Shaping a nanobody against UvsY

The starting design is a 115-residue nanobody that has no reliable modelled position on its target, UvsY from Eurybiavirus. Every structure and outcome here is computed, and none is measured.

The target sequence, possibly one domain of the protein: MNLETLNDMWEKDSQLNDEKLDHDSLAIPKLHAKYLRLYNNFTTLRDQAELDVKRTYRDRWEYYTGKSEKPFPMKLIKTDVAIYLEADQEYQKSVLKAKYLNQMVESIKTILSAINNRSFHIKNAVEFAKFLKGYEI

The starting nanobody: QVQLQESGGGLVQAGGSLRLSCAASGSPVSKYQVTWYRQAPGKQREWVATMLSGDLIFYASSVEGRFTLSRDNAKNTVYLQMNSLKPEDTAVYYCNLFDVFDNYWGQGTQVTVSS

Backbone model:
């Protein structure tokens, strides 16, 4: 699931809740449970990705300091190792993955907050969710 | 690179069933989040179902209870079992594999549900 898919799912779920609020408030706990399951899953994925950043950093440090099986072909002085590590593509990919998963977690948290605030700001929350989908692509 | 082959579409009467397959090659399907989308002519692409890593599955409200998403890691294939089909389910169905920066699409398989 990416941000586009999450936004599409929320857009439909928020519209159905507007129609059901005239007739049935029992859907709110089911909707909250749906997004809470999603939140817990992505929180676990984010936490694992953050640990993977640390492991990738150590593995690339061993590579650039000549401590891996097939080390970096140049001998680097200590100050240059940090420059190469921070620019390392495998390290950068791991950092970007962790940042993306954190953005997913924060987006789901915002949706859960909107569900919790439903009785006070239902119409405004639906209109803001549609507005945010147009800008957060 | 990952390649996807969708199959199992066709013509079916309302109330019938179909099973769509999405066979992946080049990487384990279990590495990715798997999503089914559908698109009817002249309409926007619609989210149908998503399987996250660890077999956690979410369905669109329009298909919940009728569609079942599953994965066979030995065959490297994802299935969408579609039961109690309605004419409104008529669309091209697309399989998508996603892993942050990797985003692979199949060519789609046509599903047509007649009254």
């Amino acid at each position: 699931m990416n941000l586009e898919t999450l936004n599409d799912m929320w857009e439909k779920d928020s519209q159905l809740n507007d129609e059901k609020l005239d007739h049935d408030s029992l859907a709110i706990p089911k909707l909250h449970a749906k997004y809470l399951r999603l939140y817990n899953n992505f929180t676990t994925l984010r936490d694992q990705a953050e640990l993977d950043v640390k492991r990738t950093y150590r593995d690339r440090w061993e590579y650039y300091t000549g401590k891996s099986e097939k080390p970096f072909p140049m001998k680097l002085i200590k100050t240059d190792v940090a420059i190469y590590l921070e620019a390392d593509q495998e390290y950068q990919k791991s950092v970007l993955k962790a940042k993306y998963l954190n953005q997913m977690v924060e987006s789901i948290k915002t949706i859960l907050s909107a569900i919790n605030n439903r009785s006070f700001h239902i119409k405004n929350a639906v209109e803001f969710a549609k507005f945010l989908k147009g800008y957060e692509i | 690179q990952v390649q996807l082959q969708e199959s199992g579409g066709g013509l079916v009467q309302a109330g019938g069933s179909l099973r769509l397959s999405c066979a992946a090659s080049g990487s384990p399907v279990s590495k990715y989040q798997v999503t089914w989308y559908r698109q009817a002519p002249g309409k926007q692409r619609e989210w149908v179902a998503t399987m996250l890593s660890g077999d956690l599955i979410f369905y669109a409200s329009s298909v919940e209870g009728r569609f079942t998403l599953s994965r066979d890691n030995a065959k490297n294939t994802v299935y969408l079992q579609m039961n109690s089909l309605k004419p409104e389910d008529t669309a091209v169905y697309y399989c998508n594999l996603f892993d942050v920066f990797d985003n692979y699409w199949g060519q789609g398989t046509q599903v047509t549900v007649s009254s």

Residues are numbered sequentially along each chain, with no antibody numbering scheme. Every mutation is in the nanobody, and each round is compared with the parent, the best design so far.

What does F58L + F101M do? It replaces aromatic rings in CDR2 and CDR3, neither with defined contacts, by more flexible hydrophobic side chains. Predicted binding is essentially unchanged. The nanobody still has no settled position, and the parent stays.

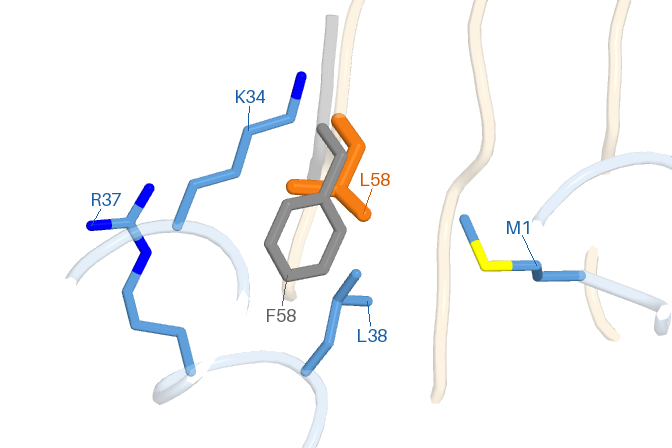
F58L near target Met1, Lys34, Arg37 and Leu38, with the old side chain gray, the new one orange and target residues blue. These views use one predicted model apiece and draw its polar contacts as dashes; a bond that most other predictions lack is treated as absent in the text.

How about T50R + F98Y, which puts a long positive side chain in CDR2 and adds a hydroxyl in CDR3? Neither original residue has a known partner. The pair is predicted to weaken binding and is dropped. With no dependable pose, there are no contacts to explain why.

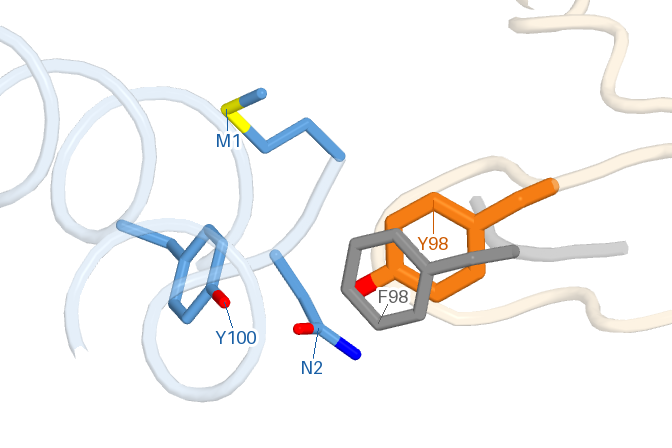
F98Y beside target Met1, Asn2 and Tyr100.

What happens with T50S alone? It takes a methyl group from Thr50, whose contacts are undefined. Predicted binding stays about level. Ser50 forms no lasting contact with the target, and the parent is kept.

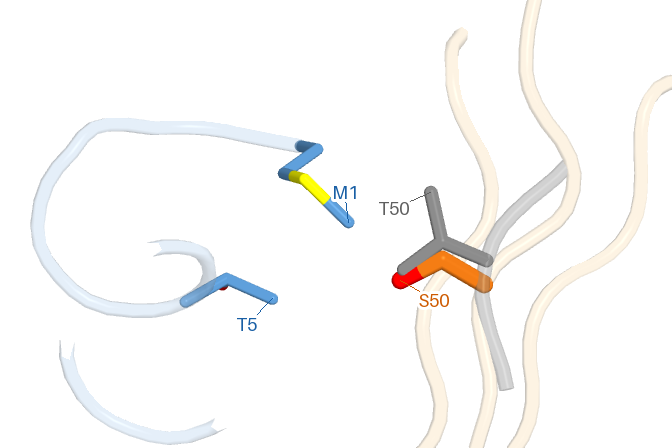
T50S with target Met1 and Thr5.

Where does L52G + Y59W + F98L lead? It removes one CDR2 side chain, enlarges another and swaps a CDR3 ring for leucine, all at positions without established contacts. Predicted binding is reduced. This variant also fails to settle on the target, so it is discarded with the cause unknown.

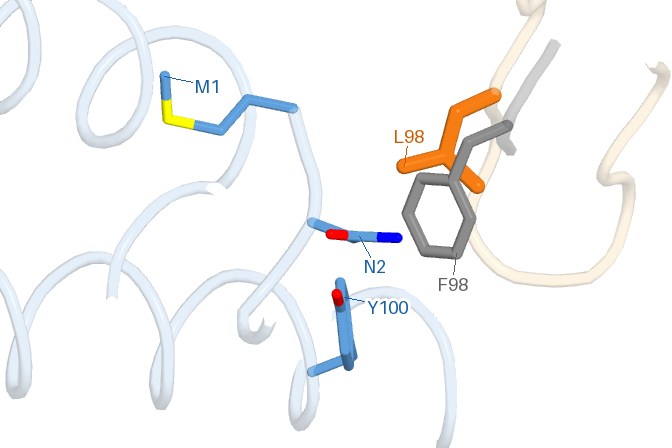
F98L near target Met1, Asn2 and Tyr100.

What comes of Q33S + F58M? It shortens Gln33 in CDR1 and makes the side chain at 58 flexible, again with no earlier contacts to go by. Predicted binding is greatly improved, and this becomes the parent. The nanobody now has a defined position: Ser33 hydrogen-bonds to the backbone of target Met1, while Met58 lies against target Met9, Lys34 and Leu38. A short hydroxyl side chain may let the target's first residue come close, though the two mutations cannot be credited separately.

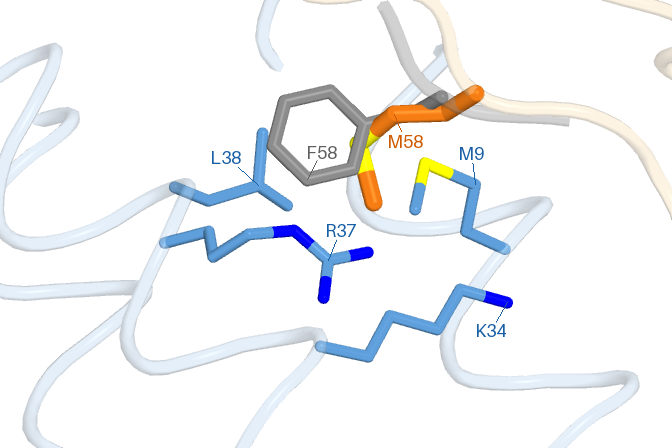
F58M among target Met9, Lys34, Arg37 and Leu38.

How does the design respond to T35N + M58Q, two amide substitutions? Thr35 in CDR1 only grazes target Thr5, and Met58 covers the patch around target Met9 and Leu38. Predicted binding is reduced, so the parent stays. Asn35 brushes target Met1, and Gln58 rests on Met1 and Leu38, losing Met9 and Lys34. A polar amide probably suits this greasy patch poorly, and a new salt bridge from nanobody Asp99 to target Lys97 does not compensate.

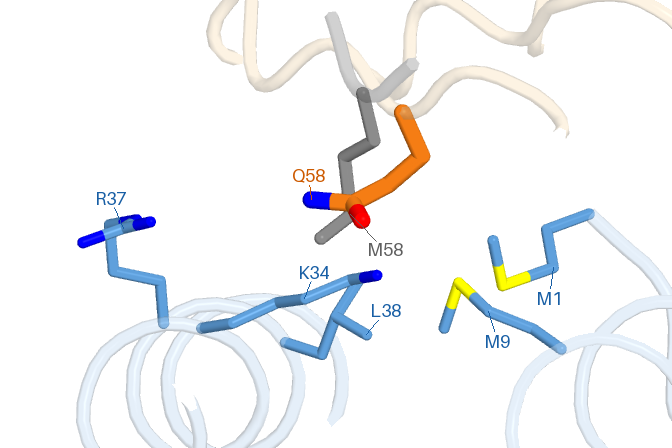
M58Q with target Met1, Met9, Lys34, Arg37 and Leu38.

What is the effect of L56M + F101Y? Leu56 in CDR2 leans on target Arg37, and Phe101 lies along target Lys93, Leu96 and Lys97. These modest changes are predicted to weaken binding sharply, and are rejected. The modelled pose is no longer reliable. Tyrosine's hydroxyl may be awkward among leucine and the hydrocarbon stems of lysines, but Met56 could also be responsible.

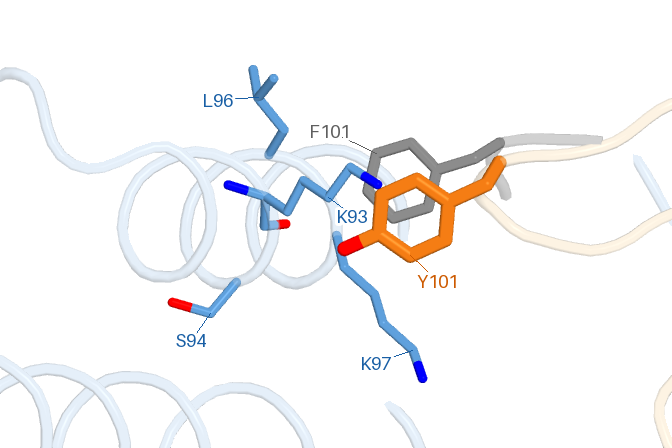
F101Y beside target Lys93, Ser94, Leu96 and Lys97, with the variant laid onto the parent's pose.

What if F98D trades a CDR3 ring for a small acid? Phe98 sits against target Met1, Asn2 and Tyr100. The mutation is predicted to strengthen binding and is carried forward. Asp98 gives up Tyr100 but stays against Met1 and Asn2, and hydrogen-bonds to the backbone of both. Exposed backbone NH groups at the start of a chain are natural partners for a carboxylate, which likely explains the gain. The nanobody's framework joins in too: Tyr37 and Trp47 touch target Asp8, and Arg45 forms a salt bridge with it.

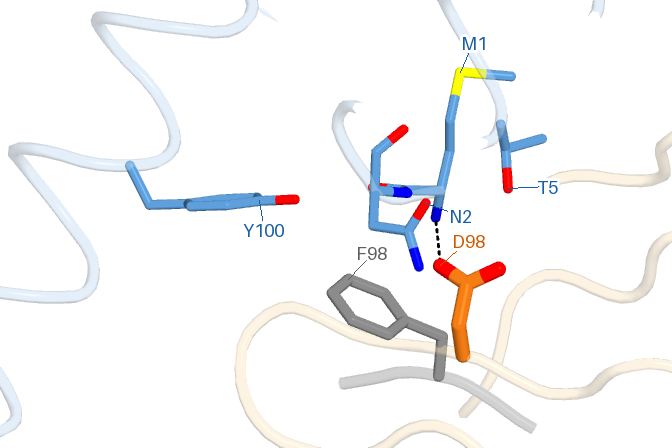
F98D with target Met1, Asn2, Thr5 and Tyr100.

How does D98K + F101M fare? It reverses the charge that meets the backbone of target Met1 and Asn2, and removes the ring lying on Lys93, Leu96 and Lys97. Predicted binding falls steeply, and the parent is retained. No trustworthy pose remains. Lysine cannot accept hydrogen bonds as aspartate does, a plausible cause, although the lost ring may contribute.

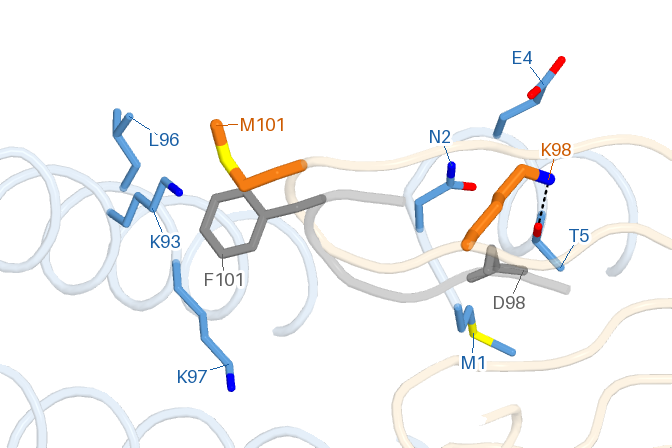
D98K + F101M with target Met1, Asn2, Glu4, Thr5, Lys93, Leu96 and Lys97.

What about G54S + M58F in CDR2? Gly54 has no stable contact, while Met58, which returns to the starting phenylalanine, touches target Met9, Lys34 and Leu38. Predicted binding is improved, giving a new parent. Ser54 hydrogen-bonds to target Asn41, and nanobody Leu52 and Leu56 now rest on that residue too. Phe58 keeps methionine's partners and adds target Arg37. The loop seems better seated, through either mutation or both. The pose evidently does not need Met58, which hints that Ser33 mattered in establishing it.

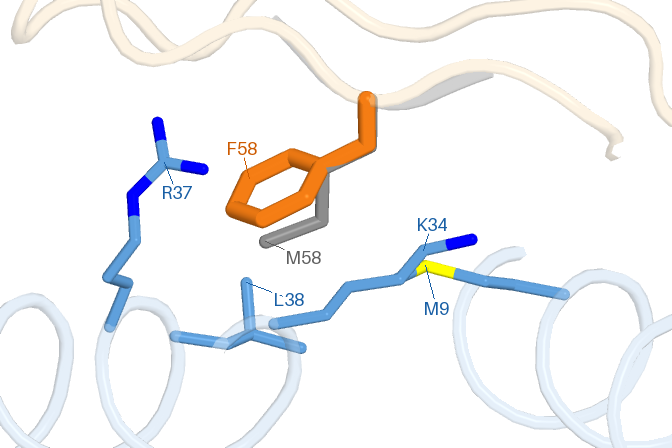
M58F among target Met9, Lys34, Arg37 and Leu38.

Does T35S + I57M make a difference? Thr35 now presses on target Thr5, whereas Ile57 in CDR2 has no consistent partner. Predicted binding is about the same, and the parent stands. Ser35 only skims Thr5, and Met57 just reaches target Arg37, suggesting that neither position bears much load.

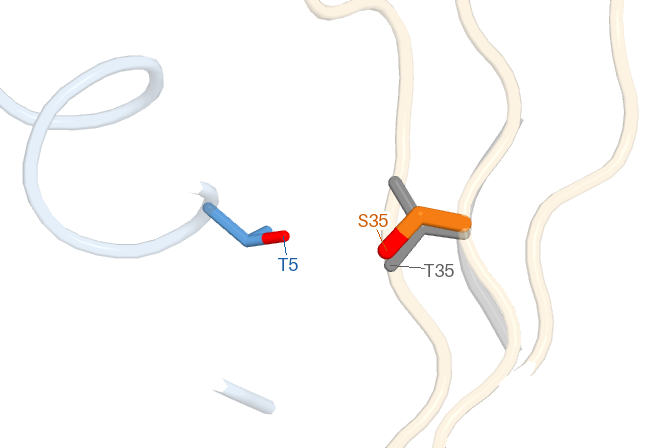
T35S next to target Thr5.

What follows from L52M + L56Y? Both CDR2 leucines touch target Asn41, and Leu52 also meets target Met1. Predicted binding is reduced, and the leucines stay. Met52 shifts to target Leu38 and Phe42, while Tyr56 lies on Arg37 and Asn41. Losing the contact with Met1 may be the cost, but both new residues find partners, so the contacts give no clear explanation.

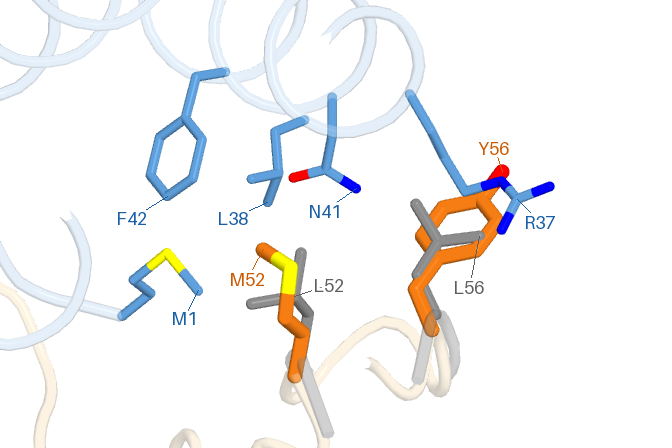
L52M + L56Y with target Met1, Arg37, Leu38, Asn41 and Phe42.

What does T50F + F101E bring? Small Thr50 touches target Met1, and Phe101 covers target Lys93, Leu96 and Lys97. The combination is predicted to weaken binding and is set aside. The nanobody docks differently, with Phe50 on target Leu45 and Leu101, and Glu101 in a salt bridge with target Lys34. A ring at 50 may crowd Met1, and the acid finds a distant lysine instead of pairing with the two that Phe101 touched.

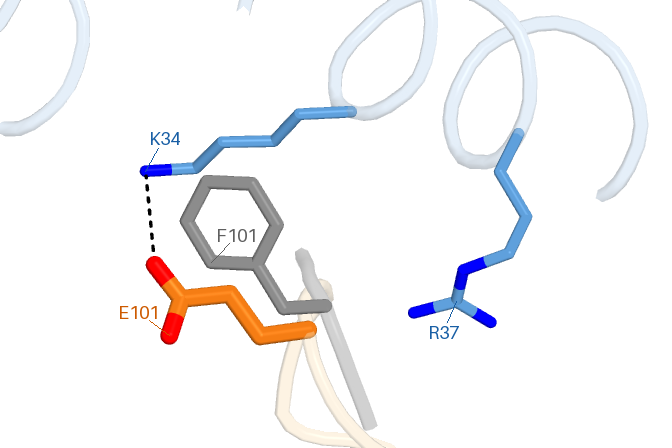
F101E with target Lys34 and Arg37, the parent laid onto the variant's pose.

How do two acids in CDR3, V100D + F101E, perform? Nanobody Val100 nestles against target Lys97, Tyr100 and Leu101, beside Phe101 on Lys93, Leu96 and Lys97. Predicted binding is greatly reduced, so the parent remains. The model loses its dependable pose. Despite the lysines' positive tips, this surface appears to want hydrophobic cover for their stems and the neighbouring leucines.

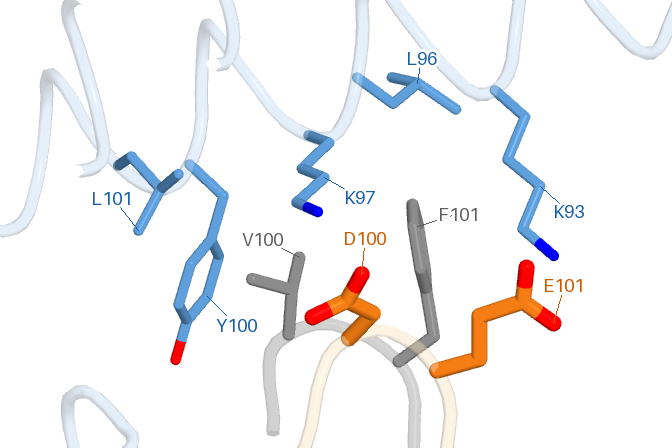
V100D + F101E with target Lys93, Leu96, Lys97, Tyr100 and Leu101, the variant laid onto the parent's pose.

What does I57T change? It makes a side chain with no steady contact smaller and more polar. Predicted binding is effectively unchanged, and the mutation is not kept. Like methionine before it, Thr57 only brushes target Arg37, consistent with a tolerant position at the edge of the interface.

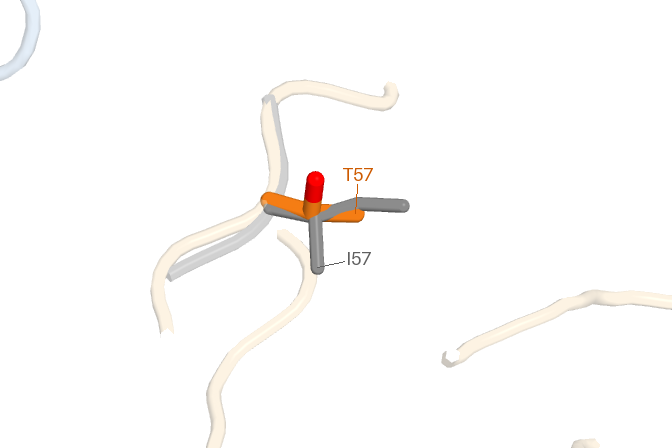
I57T, with no target residue close enough to be drawn.

What results from S53T + D55G + N96Y? None of the original residues, two in CDR2 and one in CDR3, holds a contact with the target. Predicted binding is improved, and all three mutations are kept. Tyr96 reaches far enough to hydrogen-bond to target Asn2. Thr53 and Gly55 remain without partners, but nanobody Leu52 gains target Phe42, perhaps because the loop adjusts. The benefit could come from either region.

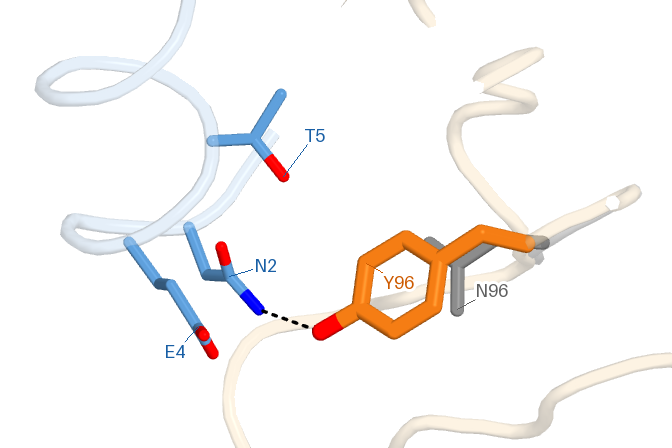
N96Y with target Asn2, Glu4 and Thr5.

That variant is the best overall, with a confidently modelled interface and predicted binding far above that of the starting design. It carries Q33S + S53T + G54S + D55G + N96Y + F98D.

Its sequence: QVQLQESGGGLVQAGGSLRLSCAASGSPVSKYSVTWYRQAPGKQREWVATMLTSGLIFYASSVEGRFTLSRDNAKNTVYLQMNSLKPEDTAVYYCYLDDVFDNYWGQGTQVTVSS

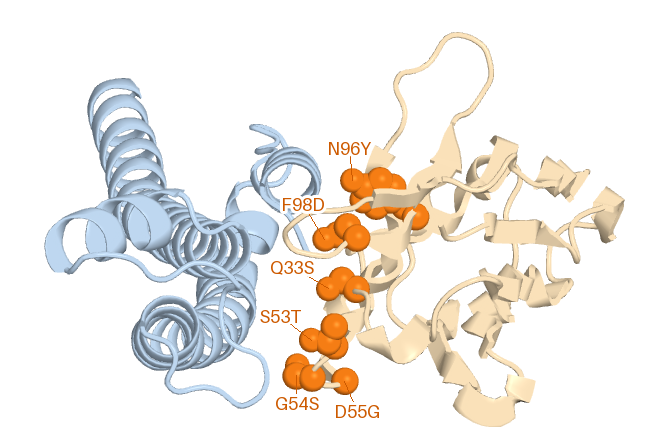
The final complex, with the target pale blue, the nanobody pale orange and side chains that differ from the start as orange spheres.

The predictions favor a binder that surrounds the start of the target's chain with hydrogen-bonding groups. Nanobody Ser33 and Asp98 engage the backbone there, Tyr96 reaches target Asn2, and compact Thr50 sits against Met1. The acid at 98 has the firmest support, since its benefit appears in a single mutation.

On the neighbouring helices, the models favor hydrophobic side chains with well-placed polar ones. Nanobody Phe58 covers target Met9, Lys34, Arg37 and Leu38, while Leu52, Leu56 and the hydroxyl of Ser54 gather around target Asn41. Nanobody Val100 covers target Lys97, Tyr100 and Leu101, and Phe101 lies on Lys93 and Lys97. The framework adds to this, with Tyr37 hydrogen-bonding to target Thr5 and Asp8, Trp47 lying on Asp8, Met9 and Lys12, and Glu46 pairing with Lys12.

Position 57 appears tolerant. The predictions argue against acids at 100 and 101 or other replacements for Phe101, lysine at 98, glutamine at 58, bulky residues at 50 and replacing the leucines at 52 and 56, though each of these warnings comes from mutations made in combination.